The target was a phage tail assembly protein from Roseobacteraceae, possibly a single domain of it: MFNIIERPTFTRTVKVRVPKDDGVDEQDFKATFNAMDDDAFNGLGMMDIEGTKEFLRQAVVSLDDLTGADGKPIPYSEEIREAVFKLAYARVALMGAFHNGMMGALPGN

The starting binder was a nanobody (VHH) of 115 residues: QLQLVESGGGLVQAGGSMRLSCAASRNTELMLAGWHRQAPGKQRELVAKIFSISTGYADSVKGRFTISRDNTKNTVYLQMNSLKVEDTAVYYCAAFDFLTEELYWGQGTQVTVSS

The predicted pose of the binder on its target:
């Protein structure tokens, strides 16, 4: 049975390349996304960083497995979401994970 | 640097149709791309964009223009139907590269709609 009204969600491991003095540190967390439709990003926003953040605010349901410098879990909140969205390396990883998830849902060929 | 090459412009009569193409110079995914236009003496305006599977249009072109993407060809298209004289402009392809976080532009293609 196909539910045309309800938007499904999906979760992906988001692998982030965090810049360090000697290269990059690969870290990860979990992101749960809405499966968005053709019109989900309605209207014309700017093709820039702020437009990307606004798209991610609509697409992201939760971010999980976040930790602080002390190694302890940080629960998801809008404040933590925005802190993650400020980081370029997190934004690029989130966009990739979302897009790959959506493309995997499309029929092959 | 990502390079974008537009094609498909030219002269068309009002009520006609035209399809613009924008090809990327590298094997890259055009996740966020769009078409802007600039008429003489006017500011450049965004007319259509595609972001992942989602699209958006300026009110002045809704129902007449359709943006699409073919990832196997690294190409974004603008199908323009029911063209009006006010659609006359130079049309520019733009794409946002999420790795560099820069917006890249093509050199533009002229579309002229005659009455």
């Amino acid at each position: 049975m196909f539910n045309i009204i309800e938007r499904p969600t999906f979760t992906r491991t988001v692998k982030v390349r965090v810049p360090k003095d000697d290269g990059v540190d690969e870290q990860d967390f979990k992101a749960t996304f809405n499966a968005m439709d053709d019109d989900a990003f309605n209207g014309l926003g700017m093709m820039d960083i702020e437009g990307t953040k606004e798209f991610l605010r609509q697409a992201v349901v939760s971010l999980d497995d976040l930790t602080g410098a002390d190694g302890k879990p940080i629960p998801y909140s809008e404040e933590i979401r925005e802190a993650v969205f400020k980081l370029a390396y997190a934004r690029v990883a989130l966009m990739g994970a979302f897009h790959n998830g959506m493309m995997g849902a499309l029929p092959g060929n | 640097q990502l390079q974008l090459v537009e094609s498909g412009g030219g002269l068309v009569q009002a009520g006609g149709s035209m399809r613009l193409s924008c090809a990327a110079s590298r094997n890259t995914e055009l996740m966020l791309a769009g078409w802007h236009r600039q008429a003489p003496g006017k500011q450049r305006e965004l007319v259509a964009k595609i972001f992942s599977i989602s699209t958006g249009y300026a009110d002045s072109v809704k129902g007449r223009f359709t943006i699409s993407r073919d990832n196997t060809k690294n190409t974004v298209y603008l199908q323009m139907n029911s063209l009006k004289v006010e659609d006359t402009a130079v049309y520019y392809c733009a794409a946002f590269d999420f790795l560099t976080e820069e917006l890249y532009w093509g050199q533009g293609t002229q579309v002229t709609v005659s009455s």

The site was mostly helical and rich in hydrophobic side chains. One stretch of the target contributed F41, a loop carrying L44 and M47, and then I49, T52 and F55. Another contributed R91, V92, M95, H99 and M102. The nanobody met this surface with all three of its binding loops, CDR1, CDR2 and CDR3.

Residues are numbered sequentially along each chain, without an antibody numbering scheme. All structures and binding outcomes here were predicted by computer, and none was measured. Each design was made from, and compared with, the baseline, meaning the best design up to that point.

## Design 1: F98Y

Binder F98, in CDR3, rested against target T52 and M95. Adding a hydroxyl to its ring left the modelled interaction essentially unchanged. The tyrosine kept target M95 and met V92 in place of T52, so one aromatic ring seemed to serve as well as the other. The starting nanobody remained the baseline.

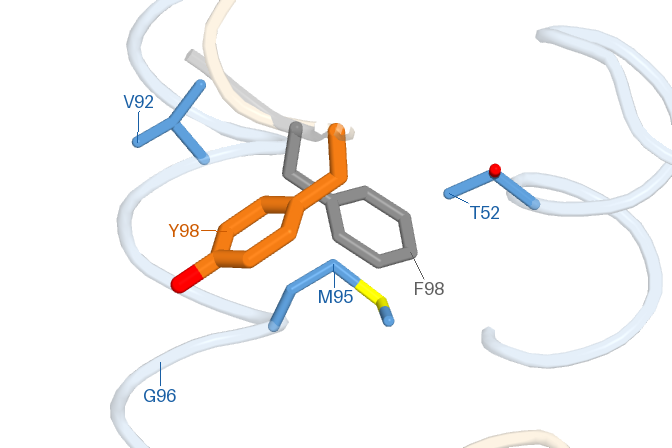
F98Y is shown with the old side chain in gray, the new one in orange, and target T52, V92, M95 and G96 in blue. Each close-up shows one of several predicted models, with close polar atoms joined by dashes; a bond that most other predictions lack is treated as absent in the text.

## Design 2: K49Y

The CDR2 lysine at position 49 lay against target F41, L44 and M47. With tyrosine there, predicted binding stayed about the same, and the replacement was not kept. The new side chain hydrogen-bonded to the backbone of target F41 and touched N42 and G43, apparently trading one set of contacts for another of similar worth.

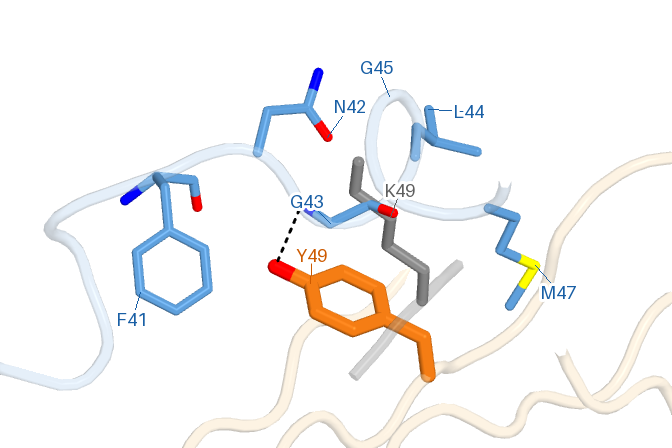
K49Y is shown beside target F41, N42, G43, L44 and M47.

## Design 3: L103P

Proline replaced binder L103, a CDR3 residue in contact with target M47. The modelled interaction held steady, and the baseline stood. Proline only grazed target M47, but binder K49 gained hydrogen bonds to the backbone of target F41 and L44, which may have offset the loss.

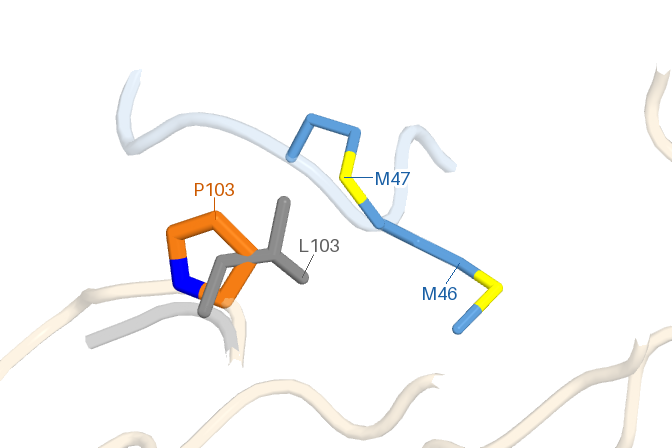
L103P is shown near target M46 and M47.

## Design 4: G56R

Binder G56, in CDR2, made only glancing contact with target G43 and L44. Arginine in its place had no appreciable effect on predicted binding and was not retained. It leaned on target F41 and hydrogen-bonded to N42, while binder framework residue L46 lost touch with target L44. New contacts evidently did not guarantee a net gain.

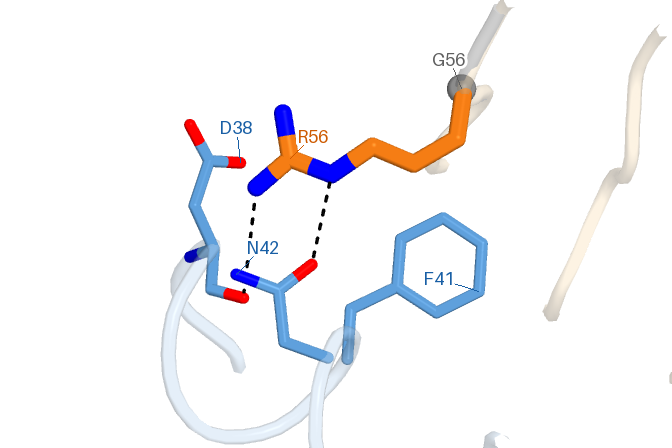
G56R is shown with target D38, F41 and N42, the old binder laid onto the new pose.

## Design 5: A33V

In CDR1, binder A33 just brushed target M47. Enlarging it to valine made the modelled interaction much stronger, and this design became the baseline.

The valine itself still only brushed target M47, so its own contacts did not explain the gain. Elsewhere, binder L30 settled against target G96 and H99, binder M31 left target M95 and H99, and binder K49 hydrogen-bonded to the backbone of target F41. The branched side chain may have acted indirectly, by changing how CDR1 sat.

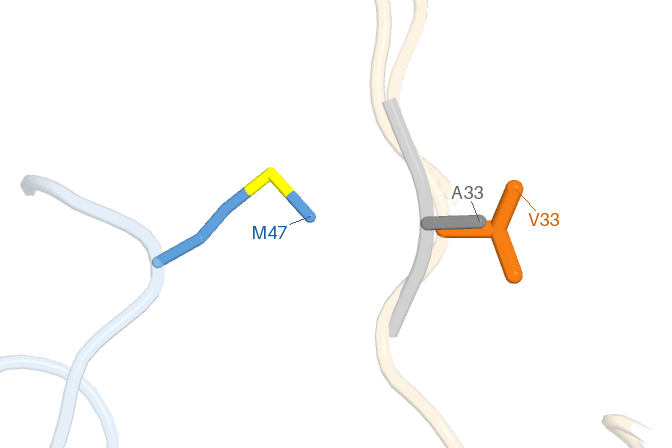
A33V is shown next to target M47.

## Design 6: G34F and K49D

Binder G34, in CDR1, lay at the fringe of target M47, while binder K49 touched target F41 and hydrogen-bonded to the backbone of F41 and L44. Replacing both was predicted to diminish binding sharply, and the pair was dropped.

The variant could not be placed reliably on the target, so there were no new contacts to interpret. Phenylalanine may have been too bulky for a glycine's space, and an aspartate side chain cannot donate lysine's hydrogen bonds. Either replacement, or both, could have been responsible.

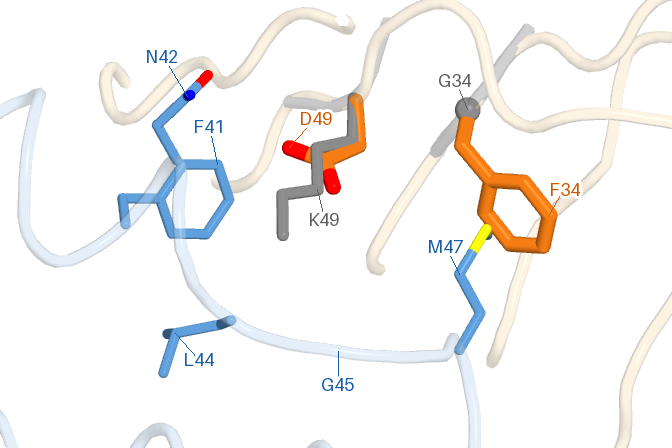
K49D and G34F are shown with target F41, N42, L44 and M47, the variant laid onto the earlier design's pose.

## Design 7: S52H

Binder S52, in CDR2, sat against target H99 and formed a hydrogen bond with it. The modelled interaction became far weaker with histidine, so serine stayed. The histidine lay against target M103 instead, and binder E29 also lost its hold on target H99. A small hydroxyl side chain probably fitted beside that target residue in a way the larger ring could not.

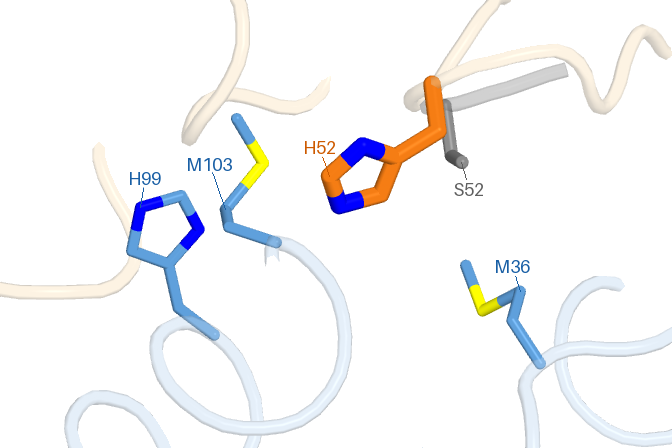
S52H is shown with target M36, H99 and M103, the old binder laid onto the new pose.

## Design 8: S52F and G56S

This design changed binder S52, the partner of target H99, together with binder G56, which now skimmed target F41 and N42. Predicted binding weakened, and neither replacement was carried forward.

The phenylalanine spread across target M36, F98, H99, M102 and M103, and the new serine touched target F41. However, the hydrogen bonds from binder positions 52 and 29 to target H99 were gone, as in Design 7. That shared loss suggested that extra hydrophobic contact was a poor substitute, although the effect of G56S was not isolated.

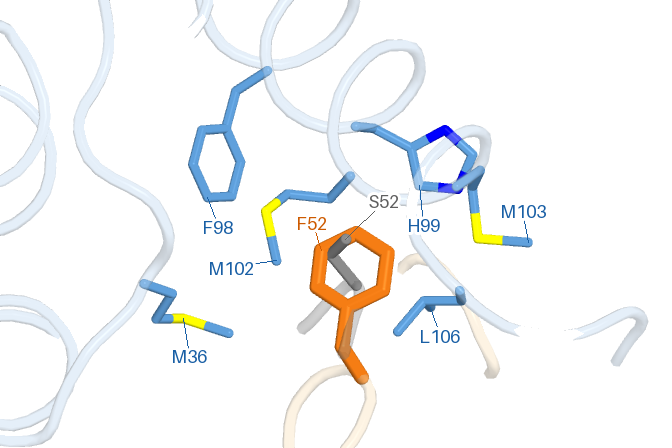
S52F is shown among target M36, F98, H99, M102 and M103.

## Design 9: L32A and S54L

Binder L32, in CDR1, contacted target M47, and binder S54, in CDR2, contacted target F41. Shrinking the first and enlarging the second was predicted to boost binding, and both replacements joined A33V in the baseline.

The alanine touched target M46, while the leucine nestled among target M36, D37, F41, F55 and F98. Filling this largely aromatic patch with a nonpolar side chain was a plausible source of the gain, but the result belonged to the pair.

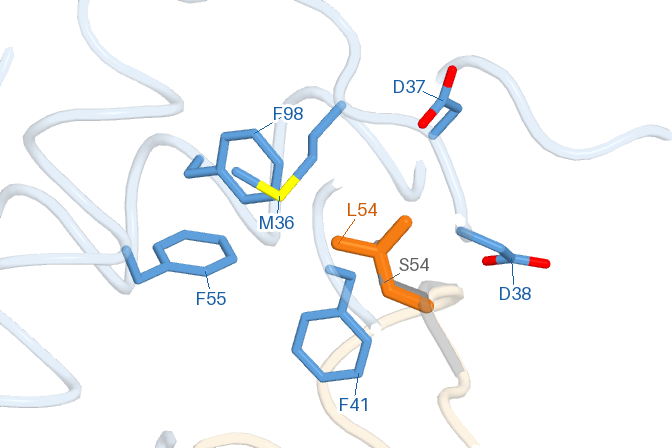
S54L is shown among target M36, D37, F41, F55 and F98.

## Design 10: F96H

The ring of binder F96, in CDR3, lay along target M47, D48 and I49. Exchanging it for histidine made little difference to the modelled interaction, and the baseline was unchanged. Histidine kept target M47 and D48, gave up I49 and hydrogen-bonded to the backbone of M46. A flat, polar ring thus appeared acceptable against this loop.

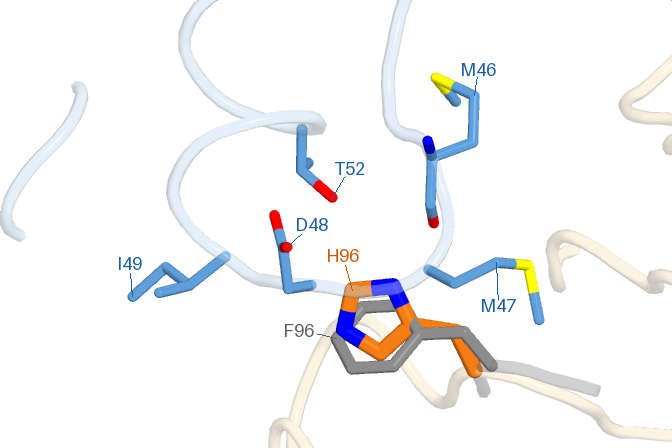
F96H is shown alongside target M46, M47, D48 and I49.

## Design 11: L54D

Aspartate replaced binder L54, which touched target M36, D37, F41, F55 and F98. The modelled interaction got weaker, so leucine was retained. Of those target residues, aspartate kept only F41. Its charge was probably ill suited both to the aromatic rings and to the acidic target residues D37 and D38 nearby.

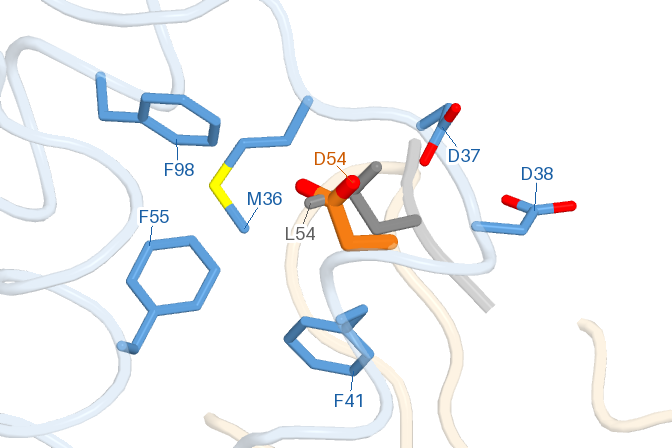
L54D is shown with target M36, D37, D38, F41, F55 and F98.

## Design 12: I50V

Binder I50, in CDR2, had only marginal contact with target F41. Trimming it to valine left predicted binding about where it was, and the replacement was not adopted. Valine was just as peripheral, which suggested that the missing methyl group had done little at the interface.

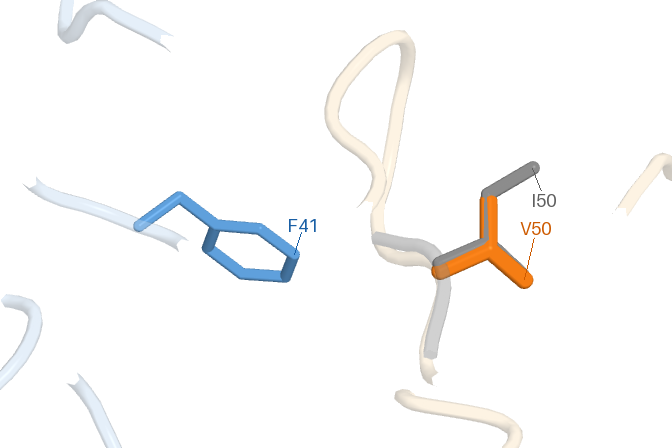
I50V is shown near target F41.

## Design 13: L103G

In this baseline, binder L103 only skirted target M47. Removing its side chain was predicted to diminish binding, and leucine stayed. Glycine made no consistent contact with the target, but so small a loss hardly explained the result. Since proline had been tolerated in an earlier background, glycine's flexibility may have loosened CDR3.

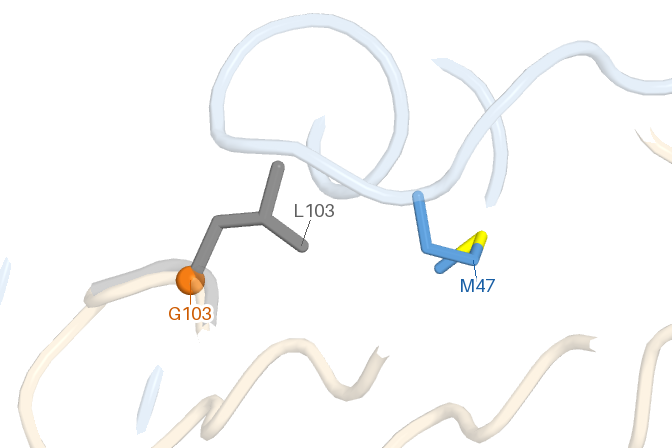
L103G is shown near target M47.

## Design 14: L99I

Binder L99, in CDR3, leaned against target V92. Its isomer isoleucine gave a comparable modelled interaction and did not enter the baseline. The contact with target V92 became faint, so a close fit at this spot seemed to matter little.

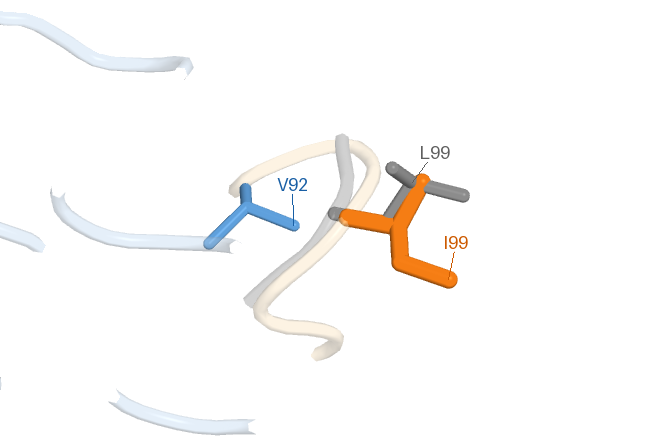
L99I is shown beside target V92.

## Design 15: I53G and F96S

Binder I53, in CDR2, covered target M102 and L106, and binder F96 covered target M47, D48 and I49. With both made smaller, predicted binding fell steeply, and the design was set aside.

Glycine came only within grazing distance of target D38 and M103. Serine touched target M47 and hydrogen-bonded to its backbone, but no longer reached D48 or I49. Losing hydrophobic bulk in separate parts of the interface was the likely cause, with each replacement's share unknown.

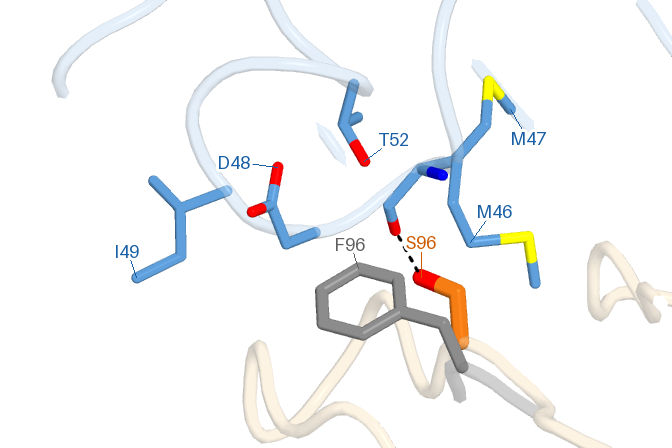
F96S is shown with target M46, M47, D48 and I49.

## Design 16: F51V and F96M

Binder F51, in CDR2, sat among target F41, M46, F55, M95 and F98, while binder F96 lay on target M47, D48 and I49. Exchanging both rings for nonaromatic side chains weakened the modelled interaction, and the baseline kept its phenylalanines.

Valine reached only target F41 and F55, and methionine held target M47 and D48 without I49. Hydrophobic character alone seemed insufficient without the reach of the rings, though neither replacement was tested separately.

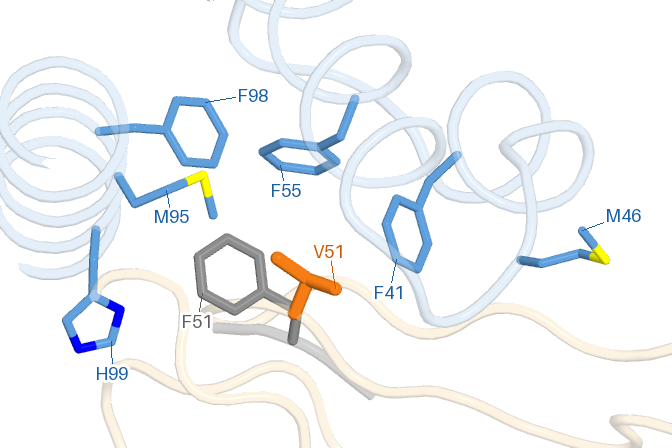
F51V is shown among target F41, M46, F55, M95 and F98.

## Design 17: A32V

Binder A32, in CDR1, touched target M46. Valine at this position was predicted to boost binding, and the design became the baseline. The valine contacted target M47. Meanwhile, binder F51 exchanged target M46 for H99, and binder E29 let go of target H99. A medium-sized, branched side chain may have fitted the target loop more snugly than alanine did.

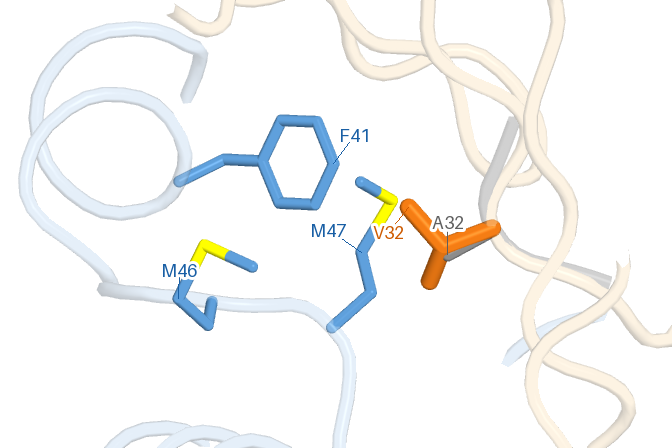
A32V is shown with target F41, M46 and M47.

## Design 18: E101F

Binder E101, in CDR3, rested on target I49 and formed a salt bridge with target R91. Phenylalanine made the modelled interaction much weaker and was not kept. The ring still touched both target residues, but it offered the arginine no opposite charge, so the lost salt bridge was the most likely reason.

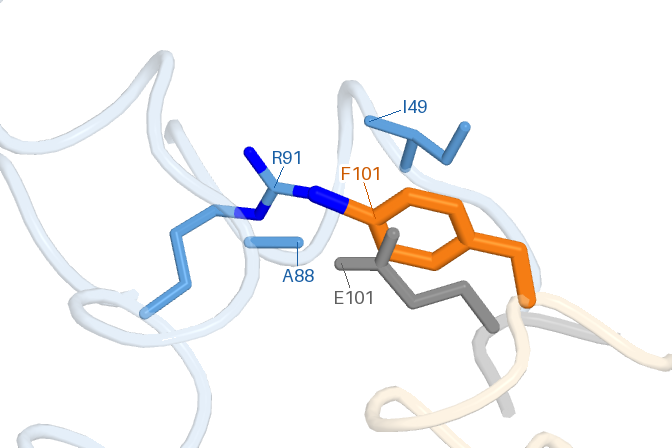
E101F is shown beside target I49, A88 and R91.

## The final design

Design 17 was the best overall. It differed from the start by L32V, A33V and S54L, its predicted binding was far stronger, and its interface was modelled with confidence.

Its sequence was: QLQLVESGGGLVQAGGSMRLSCAASRNTELMVVGWHRQAPGKQRELVAKIFSILTGYADSVKGRFTISRDNTKNTVYLQMNSLKVEDTAVYYCAAFDFLTEELYWGQGTQVTVSS

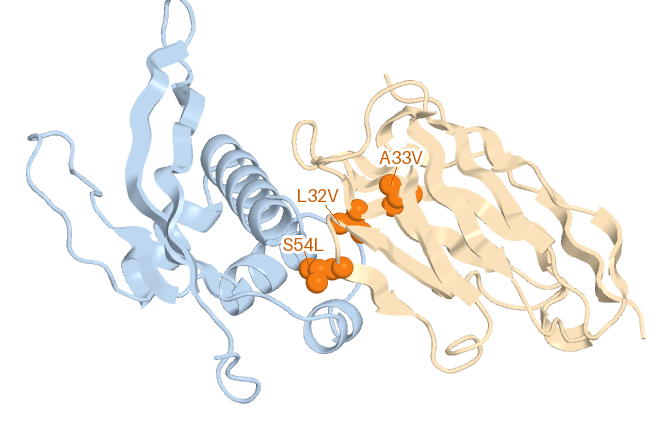
The whole final complex is shown with the target in pale blue, the binder in pale orange, and the side chains that differ from the start as orange spheres.

## What the predictions favored

The predictions favored a hydrophobic CDR2 set against the target's phenylalanines and methionines. Binder F51 and L54 shared the patch formed by target F41, F55 and F98, and binder I53 covered target M102 and L106. Along the target's M47 loop, they favored valines at binder positions 32 and 33 and a flat ring, phenylalanine or histidine, at 96. The evidence for binder positions 51 and 53 came only from paired replacements.

Around that core, they favored specific polar partners: a small serine at binder position 52 to hydrogen-bond with target H99, and a glutamate at 101 to pair with target R91. At binder position 49, lysine and tyrosine, both able to donate a hydrogen bond to the target backbone, fared alike. Binder positions 50, 98 and 99 tolerated conservative replacements, and 56 accepted arginine, all without predicted gain.

The predictions argued against large rings at binder positions 52 and 101, an acid at 54, glycine at 103, and the combination of G34F with K49D. They also disfavored shrinking binder F51 or I53 while removing the ring at 96. Overall, they favored adding nonpolar bulk in moderation while keeping the hydrogen bond from binder S52 and the salt bridge from binder E101.